Scientist: The target is a fertility inhibition FinO-like protein from Acaryochloris, or possibly one domain of it: MATAANIQITCKISEIPKSKIVNGLVEFYLTENNQAVIVRVKPKQFKKLTDHQFEYWAASIVGKLGPVNARGFELLNPGIQVYPRKPKAGEAPNPSSNQTNPPSTGKKNLTEGVHFG

The starting design is a 70-residue minibinder: SPAERELRRLQRIAARMSRAFREVLRRNRARIPFTIGVEDGEPVARMTIEQSQISVNLEGIRAINRVLNQ

Co-folded model of the target and the binder:
Amino acid sequence: MATAANIQITCKISEIPKSKIVNGLVEFYLTENNQAVIVRVKPKQFKKLTDHQFEYWAASIVGKLGPVNARGFELLNPGIQVYPRKPKAGEAPNPSSNQTNPPSTGKKNLTEGVHFG
Amino acid sequence: SPAERELRRLQRIAARMSRAFREVLRRNRARIPFTIGVEDGEPVARMTIEQSQISVNLEGIRAINRVLNQ
């Protein structure tokens, strides 16, 4: 009795991906370093990303792990949910995808602001 | 009961999956939040991938998929 693993994957995004219409579905790729998560959804699902109009938001794309190959993998039966979120106090609007930096690269740290955490 | 025995068996599978996930993630230096439980009579792994970390998480997922499909 081999039980195939059911792996549900949630991909989080904060930008609307570029997409194409293929066979009546909206197809897009979440890509990095020549690897991709392939997503195909009905147009009504994709409209959740474009119709919400929140300034600060996150979206979850949830599906089952599909075929895995050298280029990445596909999500099966994907669904999209968009959540409004509030920026934290002091959070600057993020100008682009690189949230890695203004704060962490700062190394500014040791201005004597060391407190307990 | 038969239901309790089946649940125990599924929990053993989930525990084995959890150990395999942890080992694979450590070997690939991946940090993927995950949970493994039993839902609807099947073990279910739930993993979260942020878009900015696709390449790191993808290697871990590929390795996990290989181990689980053996």

How does it sit?

Colleague: Every structure and effect on binding here is predicted by computation, not measured. The binder's second strand pairs with the target's Asn6 to Lys12. Its second helix lies alongside, touching target residues including Leu30, Glu32, Leu65 and Phe73.

Scientist: What does Asn65Pro do? The binder's Asn65, in that helix, rests against the target's Leu65 and Val68.

Colleague: The variant is predicted to bind far worse, and no reliable placement emerges. Proline lacks a backbone amide hydrogen and probably disrupts the helix.

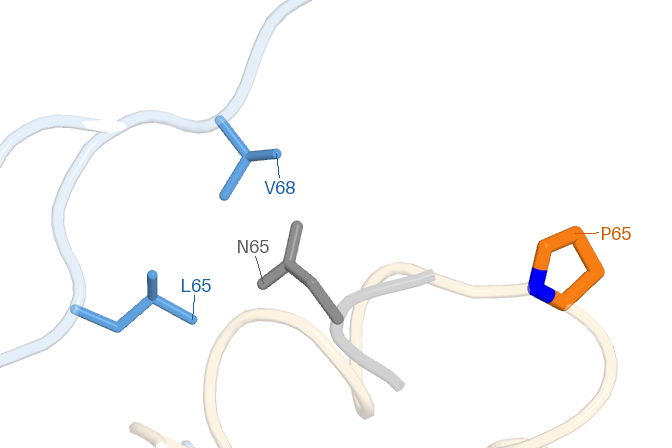
Asn65Pro overlaid on the earlier pose near target Leu65 and Val68, with the old side chain gray, the new one orange and target residues blue. The close-ups each come from a single predicted structure, whose polar contacts are dashed; the text follows the consensus of the predictions, so the two can differ.

Scientist: And Gln51Lys? This loop residue makes a backbone hydrogen bond with the target's Lys12.

Colleague: Predicted binding is worse. The lysine loses that bond, instead touching the target's Leu30 and hydrogen-bonding to the backbone of Thr31. A positive charge near Lys12 may be unfavorable.

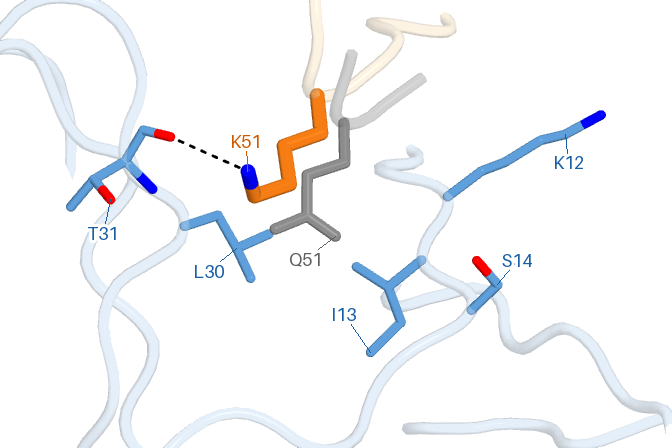
Gln51Lys with target Lys12, Leu30 and Thr31.

Scientist: What about Arg9Lys, in the first helix, where arginine has no consistent target contact?

Colleague: It is predicted to bind far worse, with no dependable pose. The charge is unchanged, and the contacts offer no explanation.

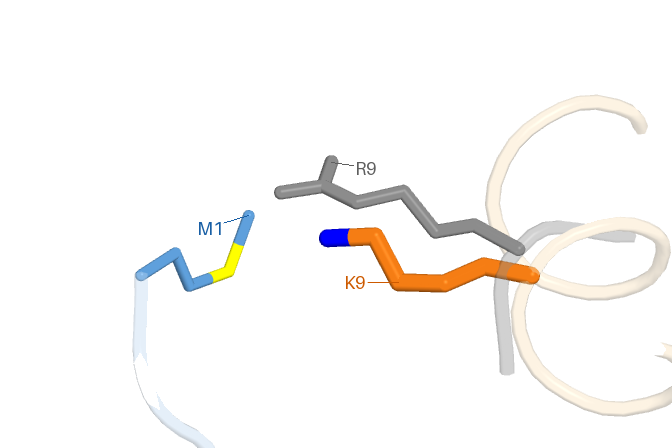
Arg9Lys overlaid on the earlier pose, with target Met1.

Scientist: How does Asn65Lys fare, replacing the asparagine that lies on the target's Leu65 and Val68?

Colleague: This variant is predicted to bind far better and becomes the current lead. Lysine keeps the Leu65 contact and hydrogen-bonds to the backbone of the target's Gly66. It suits a helix, and its length probably lets it cover leucine while reaching a carbonyl.

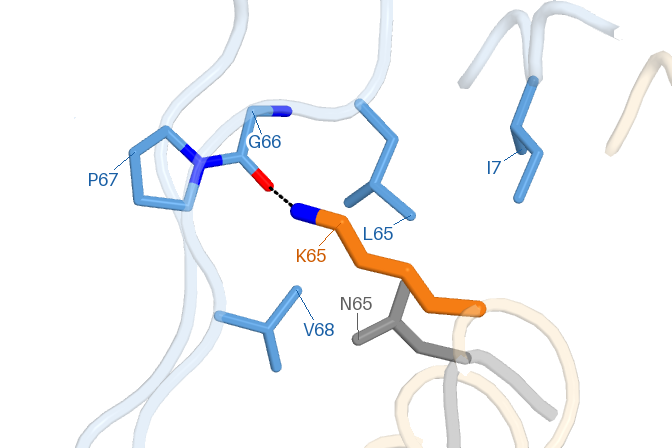
Asn65Lys with target Leu65, Gly66 and Val68.

Scientist: With Lys65 kept, what does Met47Phe do? The strand's Met47 pairs with the target's Gln8 and Thr10 and packs against Ile9.

Colleague: The prediction is worse binding. Phenylalanine preserves those interactions and adds the target's Ile7, but binder Ile54 stops packing against target Glu32 and Gln35. The rigid ring may nudge the neighboring helix.

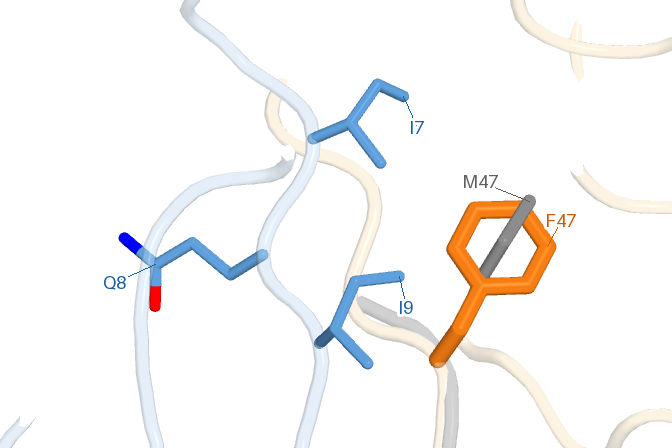
Met47Phe with target Ile7, Gln8 and Ile9.

Scientist: And Ile61Leu? The second helix's Ile61 sits against the target's Leu65 and Phe73.

Colleague: Modelled binding is far worse, and the binder has no trustworthy placement. Both residues are hydrophobic and equal in size, so the position of the branch may matter.

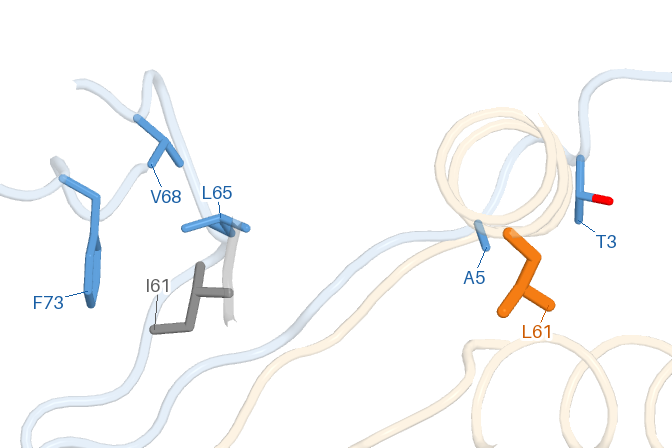
Ile61Leu overlaid on the earlier pose, with target Leu65, Val68 and Phe73.

Scientist: One turn back, Leu58 touches the target's Gln35 and Gly72. What happens with Leu58Ala?

Colleague: It is predicted to bind far worse. Alanine holds no lasting contact, the binder shifts, and its Met47, Ile49 and Gln51 lose packing against the target's Ile9, Phe73 and Leu30, respectively. Leucine's bulk probably helps seat the helix.

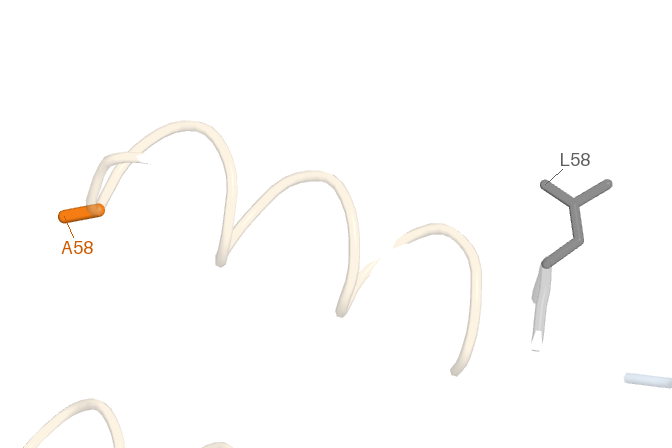
Leu58Ala, with the previous binder overlaid on the new pose.

Scientist: What of Val56Leu, in the same helix, where valine makes no regular contact with the target?

Colleague: Binding is expected to be far worse. Leucine only grazes the target's Glu32, and binder Arg62 loses a hydrogen bond to the backbone of target Asn69. Those small changes hardly explain the drop.

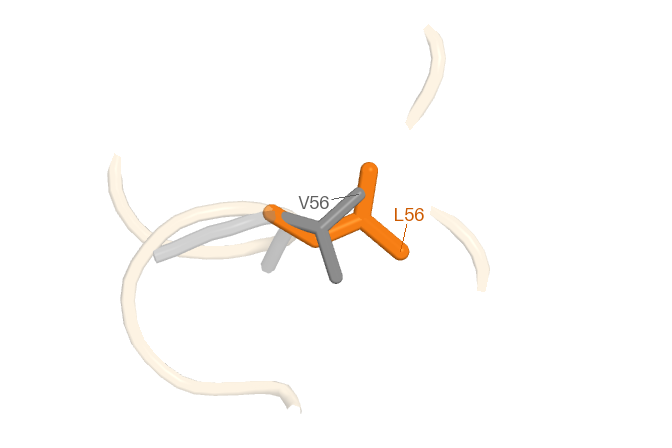
Val56Leu, with no target residue close enough to draw.

Scientist: Its neighbor Asn57 also lacks a consistent target contact. What does Asn57Leu do?

Colleague: The variant is predicted to bind better and takes over as the current lead. Leucine packs against the target's Ile9 and Phe73, a hydrophobic patch that plausibly suits it more than a polar amide. Binder Ile49 and Ile61 give up Phe73, while Ile13 and Pro43 gain the target's Thr3 and Ala5.

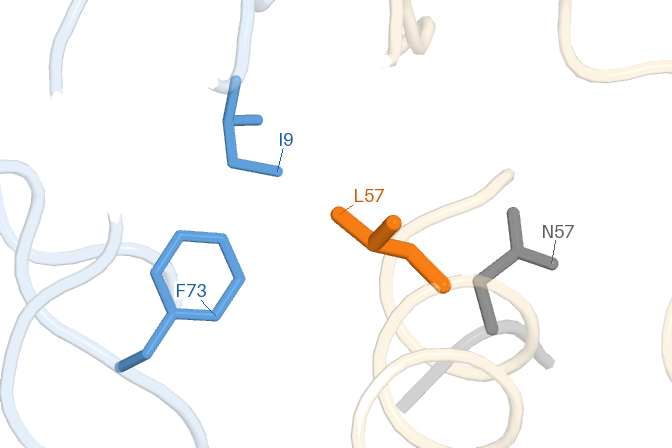
Asn57Leu with target Ile9 and Phe73.

Scientist: Carrying Lys65 and Leu57 forward, what about Ser55Gly? Serine hydrogen-bonds to the target's Glu32 through both backbone and side chain.

Colleague: Predicted binding is about the same, so the current lead stays. Glycine retains the backbone bond, suggesting the hydroxyl is dispensable.

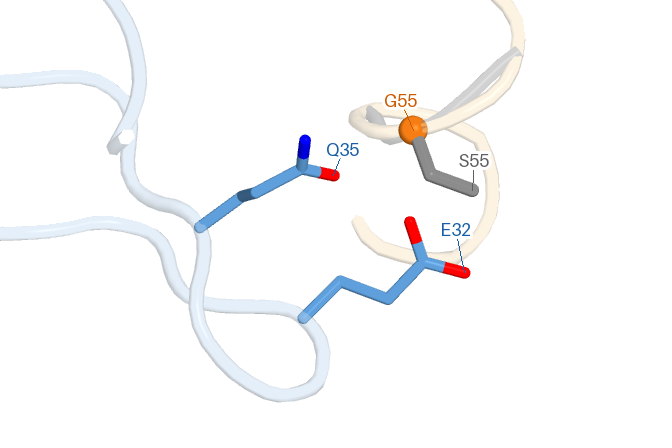
Ser55Gly with target Glu32 and Gln35.

Scientist: And Leu57Phe, where leucine covers the target's Ile9 and Phe73?

Colleague: It is predicted to bind about equally well. The ring covers the same pair, and binder Ile49 replaces Met47 against Ile9. The patch seems to accept either hydrophobic shape, and leucine stays.

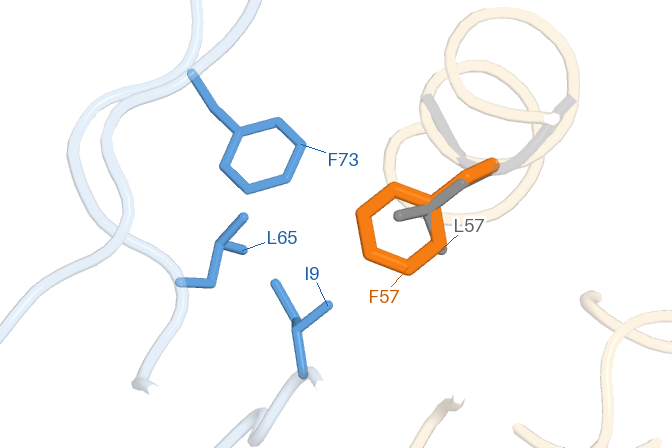
Leu57Phe with target Ile9, Leu65 and Phe73.

Scientist: In the binder's second strand, Glu42 just brushes the target's Ala4 and Asn6. How does Glu42Arg compare?

Colleague: Modelled binding hardly changes. Arginine lies against Asn6 and hydrogen-bonds to it, but at the interface's edge that bond may merely replace one to water.

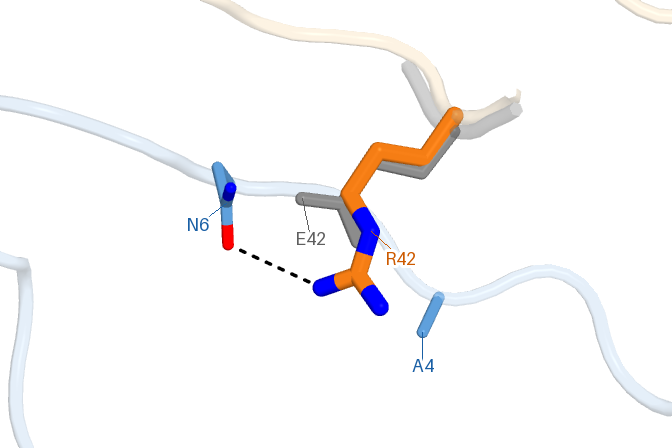
Glu42Arg with target Ala4 and Asn6.

Scientist: What about Ile64Pro, in the second helix, where isoleucine lightly touches the target's Ile7?

Colleague: That variant is predicted to bind worse. Proline makes no stable contact, and binder Ile13, Pro43 and Ile54 lose the target's Thr3, Ala5 and Gln35, respectively. A distorted helix could account for such scattered losses.

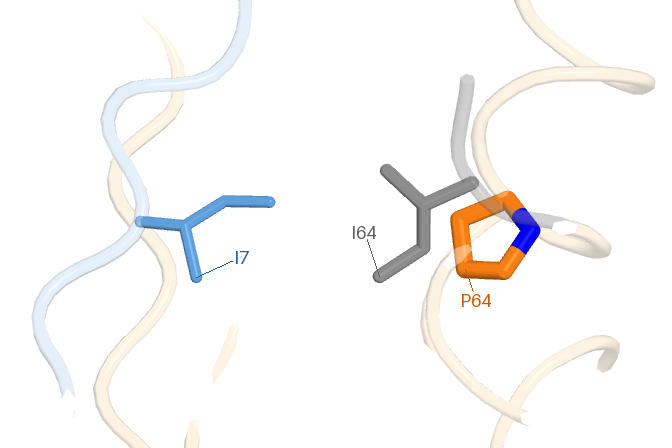
Ile64Pro with target Ile7.

Scientist: And Leu58Ile? In the current lead, Leu58 meets the target's Gln35, Gly72 and Phe73.

Colleague: The prediction shows essentially unchanged binding. Isoleucine loses Gly72 but keeps the other two, apparently supplying the bulk that alanine lacks.

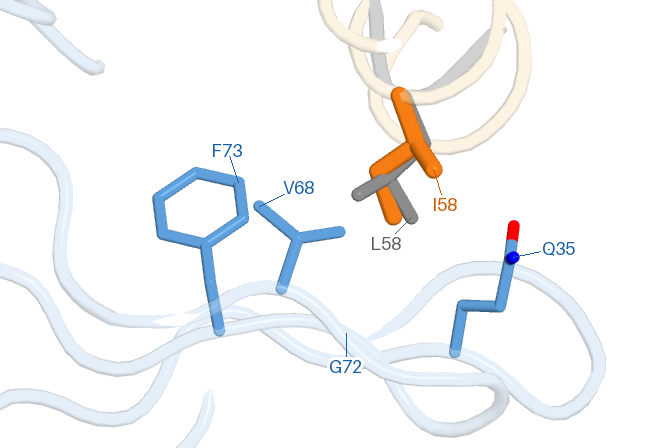
Leu58Ile with target Gln35, Gly72 and Phe73.

Scientist: What does Arg9Met do, with the binder's arginine now skimming the target's Thr3?

Colleague: It is predicted to bind much like the current lead. Methionine has no persistent contact, so the charge seems unnecessary here. The drop with lysine, in a different background, remains unexplained.

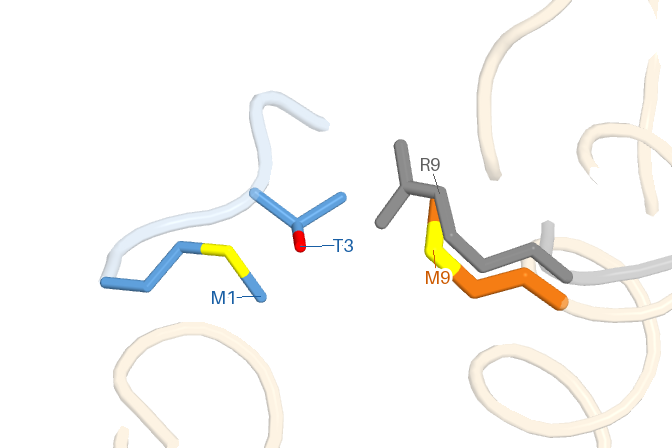
Arg9Met with target Met1 and Thr3.

Scientist: And Ile54Val? Ile54 begins the second helix against the target's Leu30, Thr31, Glu32, Gln35 and Val37, with a backbone hydrogen bond to Glu32.

Colleague: Expected binding is about level. Valine keeps that bond and touches the target's Gln35, Ala36 and Val37, while binder Ser55 gains a hydrogen bond to Gln35 and Ile61 regains Phe73. These adjustments may offset the smaller side chain.

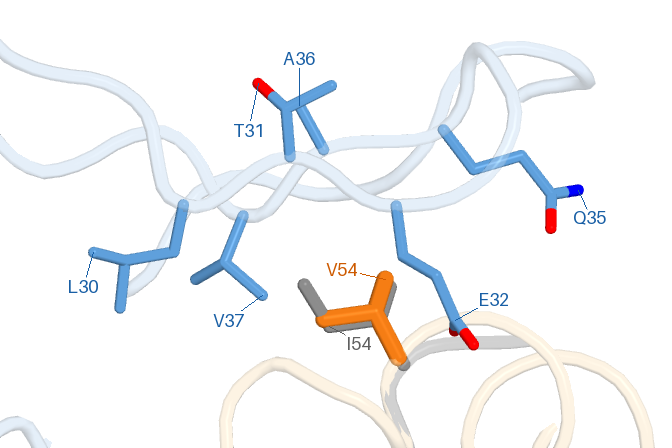
Ile54Val with target Leu30, Glu32, Gln35 and Val37.

Scientist: Which design comes out best overall?

Colleague: The one carrying Asn65Lys and Asn57Leu, which has a confidently modelled interface and is predicted to bind far better than the start: SPAERELRRLQRIAARMSRAFREVLRRNRARIPFTIGVEDGEPVARMTIEQSQISVLLEGIRAIKRVLNQ

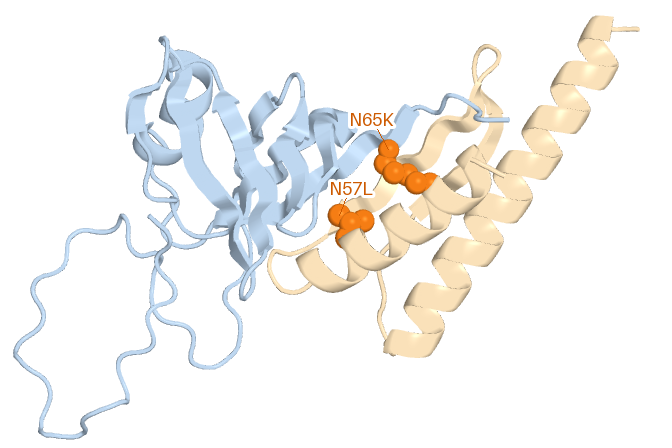
The final complex, with the target pale blue, the binder pale orange and the substituted side chains as orange spheres.

Scientist: So what does this target want from a binder?

Colleague: The predictions favor a strand, binder residues 43 to 49, paired with the target's Asn6 to Lys12, and a hydrophobic helix face beside it. On the binder, they favor leucine or phenylalanine at 57 against the target's Ile9 and Phe73, leucine or isoleucine at 58, and isoleucine at 61. Position 54 accepts isoleucine or valine, and the backbone at 54 and 55 bonds to the target's Glu32. Lysine is favored at 65, although its contacts do not persist in the final model, leaving its role uncertain.

They disfavor proline in the second helix, alanine at 58, phenylalanine at 47 and lysine at 51. Even conservative substitutions call for care, since Ile61Leu, Val56Leu and Arg9Lys are each predicted to bind far worse.